How does a small protein grip a surface where oily side chains lie among charged ones? This site on a radical SAM protein from Caldisphaera mixes leucines and tyrosines with several carboxylates, and a binder has to cover the former without stranding the latter away from water. Our binder is a 91-residue minibinder. All structures and changes in binding here are computed, not measured.

The target sequence is: MSENKIQLKLPVSTIGISTAEDLSLYHYLSGGTLLRLVIPSKMKSLECHDYDICQIYNPNLYALKELNLTEIEKIVKTWNINGIIFEGYGVEDIISNEFISKIKDVLNIPIGVRIYQPFDLYKADFIIYDHFIEYNDNLNVIKFLKNYKTSYPWIELQLYYREPLIEKFFPLAGITGEKGIPMHIYLLDHKGGGPVKTLYNEIRELNIYTYIHANLYGEYITYCSNCNKPVAYREEGVLLALELNNNRCWNCNTELPFKKIISKKSDQKLIKMSRGDTIWYDPRAVQIH

The first working design is: LVKHLKVKISGEGEEPIVVNLTEEAELLDEDVYERESGTYIIAMQFFYINPDGEEEIINIAVILKLDGELEPLSLSIIHNGRKKHRDAEVV

A model of the two together, with the target as the first chain:
């Protein structure tokens, strides 16, 4: 281990173990397990809804531990991790293309980043673009996606939605459909879920890889773009079956946009996770040997 | 399509319960998907009032095998807007 690897210090507020499906990463590392590293920002506040530890502290506000690369490597090996994702508003302050390159020199697994605004991380293997649909904010994401090249990392768009903003979905569906980018719609208000579901077929005409994440009106199935047969069967956060010959439709052999398939459904219960639920850890409580 | 579905629901830190979903709950939605093998995935949503009188949504996916047996693939319970996955066994 080089001294530079030991001296790299990553501020982490919490550690998560997740399936790709629970991250809503449907077309990359399908059936795999990801290590989620949350990097806080002292300058930004986020609501704390997605972490089991929210009853103890807010993981979006400050780091509880600094991890070095050796510690990350041990976690990856011990828990059979298939990929890493860096998350949290502190990503913009800490993560760079140089940082990603250093990690990839040591770890031979995919490295991803959750971004919250346009951020060019061409050295990453995959990107989750996390966008809250706001009244005035779609232009930045639209411009970013219009310029998104096929040589750039794999990307999936995650839209967090409020009912009165439905008309903003169609331009995003158009751009993502043109670029072959999966689009995930998250419902923040359960009362508003029905209208998105009634528009699903219209949105789907623009982007066949559109998914609705909701308690009552979810749409989680991937259909073949040529024959419309189901090829990936899911519940929220869970891969139930993947019917592909490599990345080709089982029925018509059309190539479909699935990358780095792990080729198994999410069975991480063998490492004491619940099926489909991310497990969050206080980083100070994780024993790293 | 599923006429009888009685399941034992368990999870870490939870006491197991047995629920006859087709008798004790209301089916809200059912989707049927044919697999490559000729078996079917049946995804169902149930409205359930638990023994404490509280409203829950039970999501269950089963595989209908070629011999007609059902095998649970996943189960989740939504309680107070929060979804949590559980283990399921047909009984």
């Amino acid at each position: 281990m080089s001294e530079n690897k030991i001296q790299l210090k990553l501020p982490v507020s919490t550690i998560g173990i997740s399936t790709a499906e629970d991250l809503s990463l449907y077309h990359y590392l399908s059936g795999g397990t990801l290590l989620r590293l949350v990097i806080p920002s002292k300058m930004k506040s986020l609501e704390c809804h997605d972490y089991d530890i929210c009853q103890i502290y807010n993981p979006n506000l400050y780091a509880l531990k600094e991890l070095n690369l050796t510690e990350i490597e041990k976690i990856v090996k011990t828990w059979n991790i298939n990929g890493i994702i860096f998350e949290g508003y502190g990503v913009e302050d800490i993560i760079s293309n140089e940082f990603i390159s250093k990690i990839k020199d040591v770890l031979n697994i995919p490295i991803g980043v959750r971004i919250y605004q346009p951020f060019d991380l061409y050295k990453a293997d995959f990107i989750i673009y996390d966008h809250f649909i706001e009244y005035n904010d779609n232009l930045n994401v639209i411009k970013f996606l219009k310029n998104y090249k096929t040589s750039y990392p794999w990307i999936e768009l995650q839209l967090y939605y409020r009912e009165p903003l439905i008309e903003k979905f169609f331009p995003l569906a158009g751009i993502t459909g043109e670029k072959g980018i999966p689009m995930h719609i998250y419902l923040l208000d359960h009362k508003g879920g029905g209208p998105v579901k009634t528009l699903y077929n219209e949105i789907r005409e623009l982007n066949i890889y559109t998914y609705i994440h909701a308690n009552l009106y979810g749409e989680y199935i991937t259909y073949c773009s040529n024959c419309n047969k189901p090829v990936a069967y899911r519940e929220e956060g869970v891969l139930l079956a993947l019917e592909l010959n490599n990345n080709r439709c089982w029925n018509c052999n059309t190539e479909l946009p699935f990358k780095k398939i792990i080729s198994k459904k999410s069975d991480q219960k063998l490492i004491k996770m619940s099926r489909g639920d991310t497990i969050w850890y206080d980083p100070r409580a994780v024993q790293i040997h | 399509l599923v006429k009888h579905l009685k399941v034992k629901i368990s999870g870490e830190g939870e006491e197991p319960i047995v629920v006859n979903l087709t008798e004790e709950a209301e089916l809200l939605d059912e989707d049927v998907y044919e697999r490559e093998s000729g078996t079917y995935i049946i995804a169902m949503q149930f409205f359930y009032i638990n023994p404490d009188g509280e409203e829950e949504i039970i999501n269950i996916a089963v595989i209908l095998k070629l011999d007609g047996e059902l095998e649970p693939l996943s189960l989740s319970i939504i309680h107070n807007g929060r979804k949590k996955h559980r283990d399921a066994e047909v009984v």

Do glutamate in place of the binder's Tyr33 and isoleucine in place of its Ala61 strengthen binding? No, predicted binding gets far weaker. Tyr33, on strand 3, rests against target Ile221 and Tyr233, while Ala61, on strand 5, grazes target Glu235 and Leu240. The variant has no reliable placement. A charge on a greasy patch, crowding at position 61, or both could be responsible.

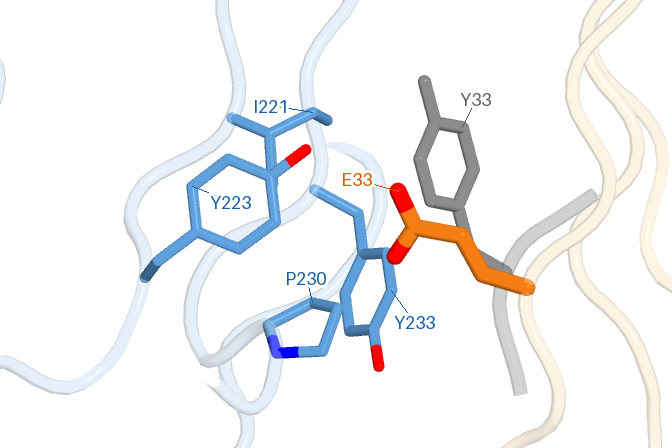
Glutamate in place of Tyr33, laid onto the earlier pose near target Ile221 and Tyr233, with the old side chain gray, the new one orange and target residues blue. These views use one predicted model apiece and draw its polar contacts as dashes; the text goes by what most predictions agree on, which may be fewer bonds.

Do tyrosine in place of Asp29 and isoleucine in place of Tyr33 compromise binding relative to the working design? Yes, severely, by prediction. Asp29, also on strand 3, only brushes target Lys197, and no convincing complex emerges. Isoleucine keeps position 33 hydrophobic, so the aromatic ring may matter, though the second replacement clouds that inference.

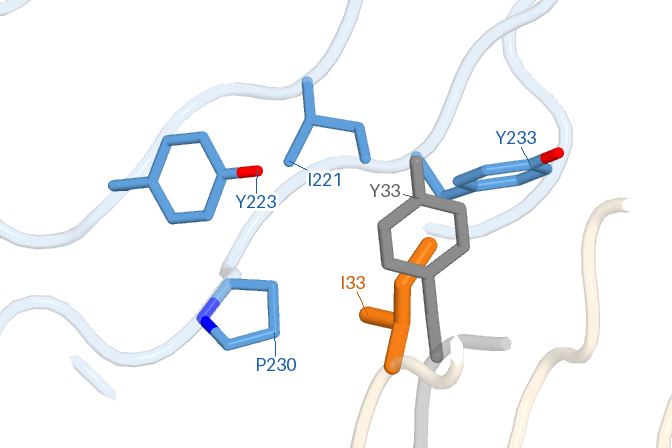
Isoleucine in place of Tyr33, beside target Ile221, Tyr223 and Tyr233.

Is the variant with glutamine in place of Arg35 and threonine in place of Lys84 a stronger or weaker binder? Much weaker, as modelled. Arg35, on strand 3, forms a salt bridge with target Glu243, whereas Lys84, on strand 7, hardly reaches target Asp277. The new pose is uncertain, but losing the charge pair is a plausible cause.

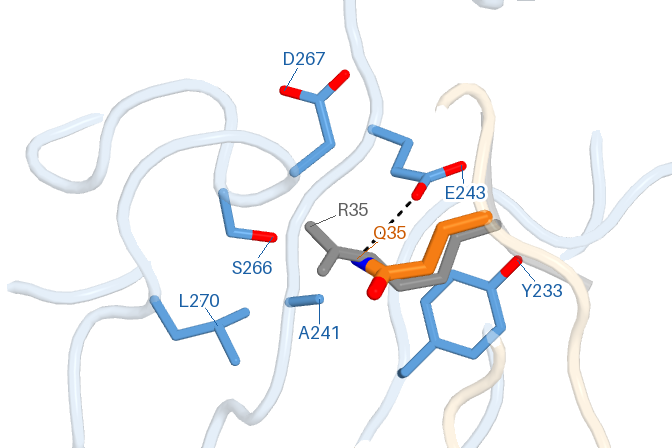
Glutamine in place of Arg35, near target Tyr233 and Glu243.

Briefly, what do serine in place of Arg35 and lysine in place of Glu36 do to predicted binding? They badly impair it. Loop residue Glu36 lies against target Trp250 and makes a backbone hydrogen bond to target Glu243, despite their like charges. Lysine might ease that repulsion, but serine cannot replace arginine's salt bridge, and the variant finds no dependable pose.

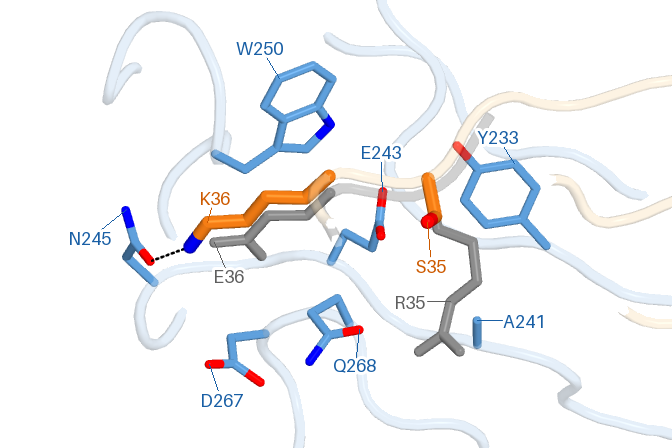
Serine in place of Arg35 and lysine in place of Glu36, near target Glu243 and Trp250.

Is the variant with arginine in place of Asp29 worth synthesizing for tighter binding? Likely yes, since predicted binding improves. Where aspartate only skimmed target Lys197, arginine forms a salt bridge with target Glu219 and a hydrogen bond to the backbone of target Gly218. These apparently outweigh the lysine's nearby positive charge. Arg29 joins the working design.

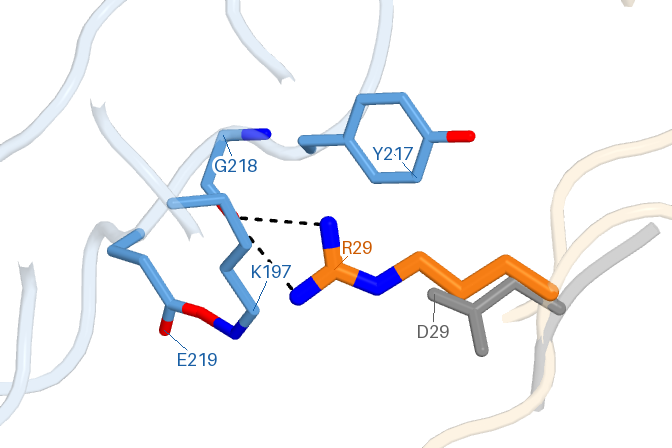
Arginine in place of Asp29, with target Lys197, Gly218 and Glu219.

Do tyrosines in place of His85 and Arg86 strengthen binding? No, it is predicted to weaken. His85, on strand 7, hydrogen-bonds to target Asp277 and the backbone of target Glu236. Tyrosine nestles against target Val238, Gly276 and Asp277 but loses those bonds, which a new salt bridge from binder Glu71 to target Lys272 seemingly cannot offset. Loop position 86 has no lasting contact either way.

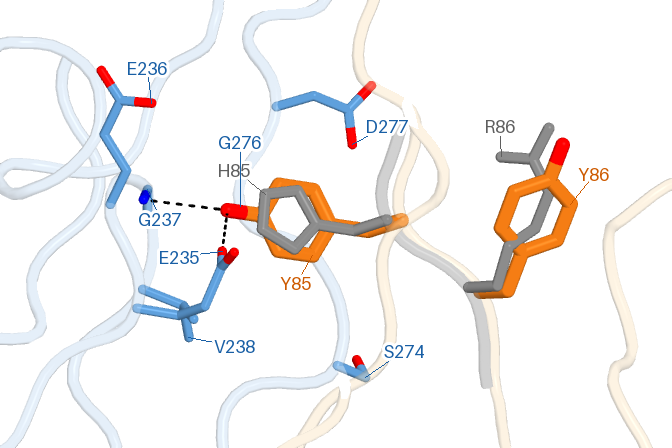
Tyrosines in place of His85 and Arg86, near target Glu236, Val238 and Asp277.

Do tyrosine in place of Glu12 and histidine in place of Asp87 compromise binding? Yes, the computed binding is worse. Neither original residue steadily engages the target, nor does the new loop tyrosine. His87, on strand 8, meets target Met273, but binder His85 loses its hydrogen bond to the backbone of target Glu236, perhaps a poor trade.

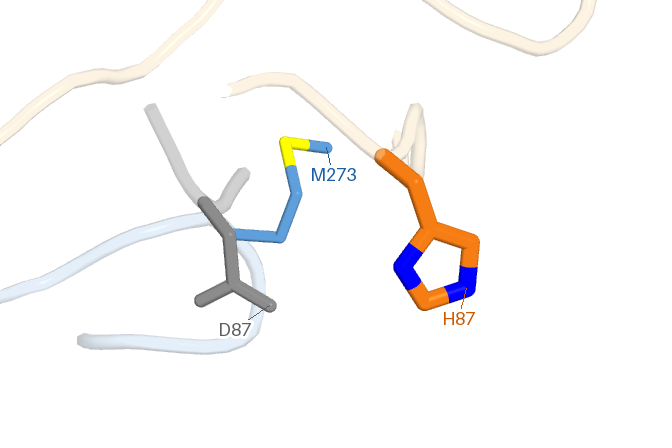
Histidine in place of Asp87 beside target Met273, with the old binder laid onto the new pose.

With threonine in place of Gly81 and leucine in place of His85, is the binder stronger or weaker? Far weaker, by prediction. Gly81 sits in a loop just touching target His190 and Asn215, and the variant cannot be placed with confidence. Leucine lacks histidine's hydrogen-bonding ring, and threonine may strain the loop, so either could be at fault.

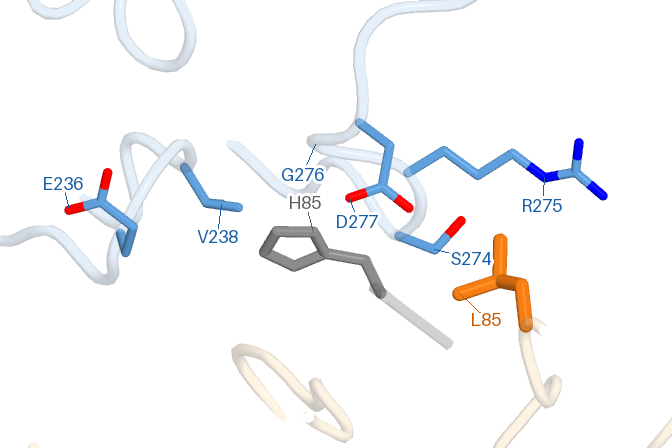
Leucine in place of His85, laid onto the earlier pose near target Glu236, Val238 and Asp277.

In short, how does lysine in place of Arg35 affect predicted binding? It impairs it. The salt bridge to target Glu243 survives, and binder Ala61 gains contact with target Leu240. However, binder Glu36 loses both its backbone hydrogen bond and its like-charge contact with target Glu243. Charge alone seems insufficient, and arginine's broad tip may hold this region better.

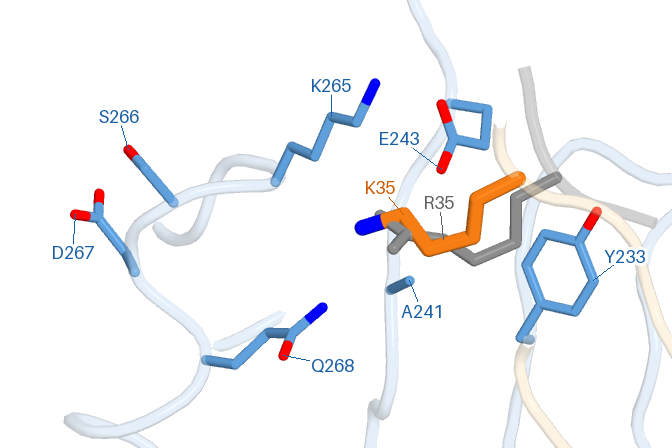
Lysine in place of Arg35, near target Tyr233, Ala241 and Glu243.

Would phenylalanine in place of Leu28 and threonine in place of Ile41 be worth making? No, the variant is expected to bind far worse. On strand 3, Phe28 leans on target Leu216 and Tyr217, where leucine only grazed the former. On strand 4, Thr41 keeps isoleucine's contact with target Tyr233 but offers less hydrophobic surface. That may hurt, as may the loss of binder His85's bond to the target Glu236 backbone.

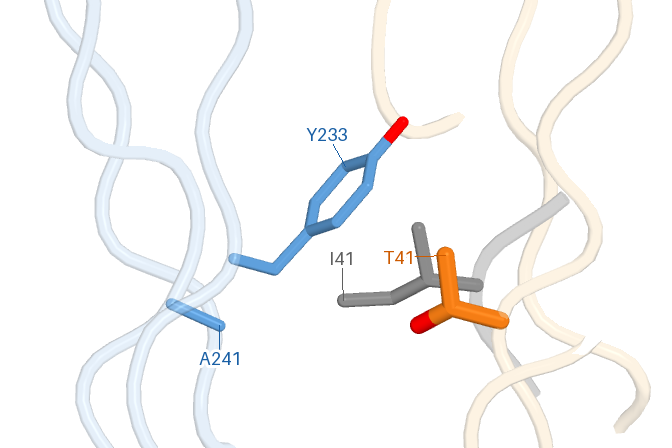
Threonine in place of Ile41, beside target Tyr233 and Ala241.

Do proline in place of Glu36 and valine in place of Ala88 strengthen binding? Yes, the prediction is stronger. Proline lies against target Glu243 and Trp250, giving up the backbone hydrogen bond and a salt bridge to target Lys265 but removing a like-charge pairing. It may also stiffen the loop. Binder Ala61 now meets target Leu240. Position 88, on strand 8, has no steady contact before or after, though it could help indirectly. Both replacements are carried forward.

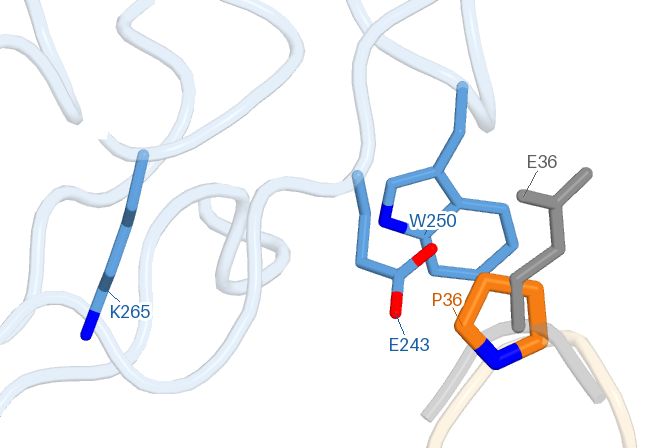
Proline in place of Glu36, with target Glu243, Trp250 and Lys265.

Do serine in place of Arg29 and alanine in place of Pro36 compromise this working design? Yes, predicted binding drops sharply. Serine loses the salt bridge to target Glu219, and the binder shifts. Alanine still touches target Trp250 and restores the backbone bond to target Glu243, apparently too little compensation.

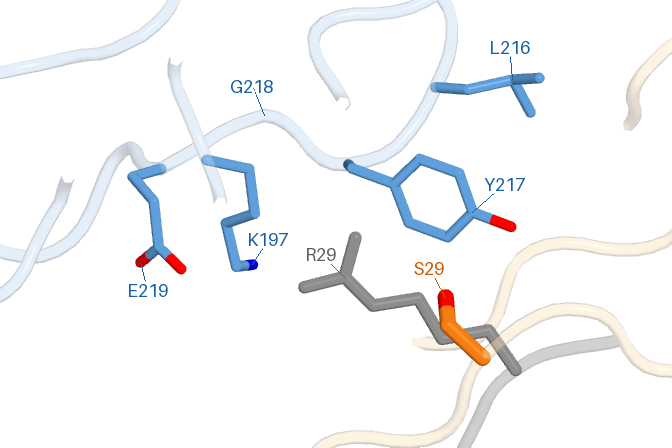
Serine in place of Arg29, near target Lys197, Gly218 and Glu219.

Does leucine in place of Ala61 give a stronger or weaker binder? A far weaker one, as modelled. Alanine's methyl group already meets target Leu240, and with leucine no trustworthy pose appears. There is probably no room for more bulk, which also fits the earlier isoleucine variant.

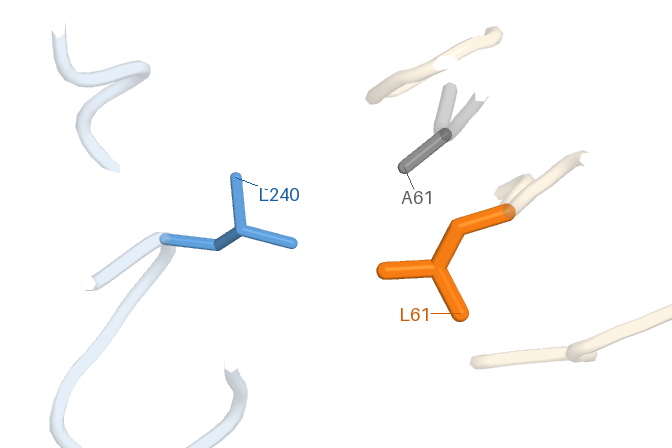
Leucine in place of Ala61, beside target Leu240.

Briefly, what about tryptophan in place of Ser74 and glutamine in place of His85? They greatly impair predicted binding. On strand 6, tryptophan presses on target Glu235, Val238 and Leu240, which serine scarcely reached. But Gln85 merely brushes target Arg275, with histidine's hydrogen bonds gone. The binder shifts: its Tyr33 gains target Pro230, while its Ala61 and Leu73 leave target Leu240 and its Lys83 leaves target Glu236. The large ring may act as a wedge, though glutamine could share the blame.

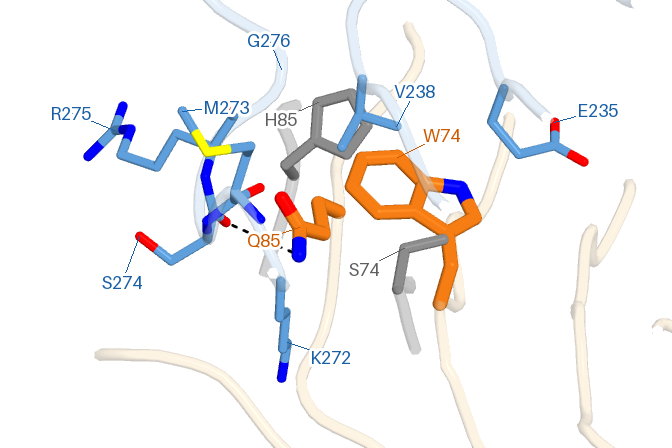
Tryptophan in place of Ser74 and glutamine in place of His85, near target Glu235, Val238 and Arg275.

Is the variant with leucine in place of Gln45 and arginine in place of Lys83 worth synthesizing? Likely yes, as it is predicted to bind more tightly. On strand 4, leucine trades a hydrogen bond to the backbone of target Asn215 for hydrophobic contact with target Leu216. On strand 7, arginine rests on target Glu236 as lysine did, and binder Asn59 gains a hydrogen bond to target Glu235. Neither replacement can be credited alone, and both are kept.

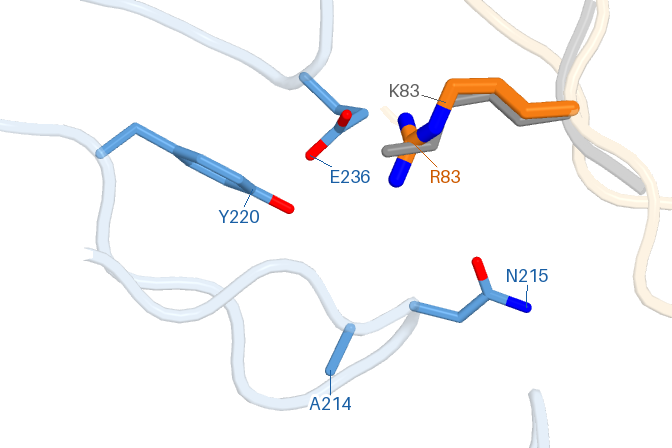
Arginine in place of Lys83, near target Asn215, Tyr220 and Glu236.

The best design overall carries Arg29, Pro36, Leu45, Arg83 and Val88, and is predicted to bind far better than the start. Its sequence is: LVKHLKVKISGEGEEPIVVNLTEEAELLREDVYERPSGTYIIAMLFFYINPDGEEEIINIAVILKLDGELEPLSLSIIHNGRRKHRDVEVV

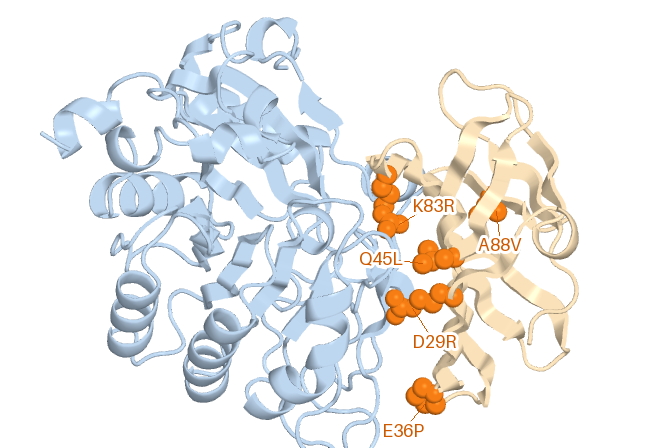
The final complex, with the target pale blue, the binder pale orange and side chains that differ from the start as orange spheres.

For this target, the predictions favor a closely fitted hydrophobic patch. That means an aromatic Tyr33 and a nonpolar Ile41 from the binder against target Tyr233, binder Leu45 and Ile57 against target Leu216, and binder Leu73 with a small Ala61 against target Leu240.

Around that patch, they favor partners for the target's acids: binder arginines at 29 and 35 for target Glu219 and Glu243, and binder His85 to hydrogen-bond with target Asp277 and the target Glu236 backbone. A neutral proline appears to suit binder position 36. They argue against bulk at 61 and perhaps 74, against even lysine at 35, and against extra packing that costs His85 its hydrogen bonds.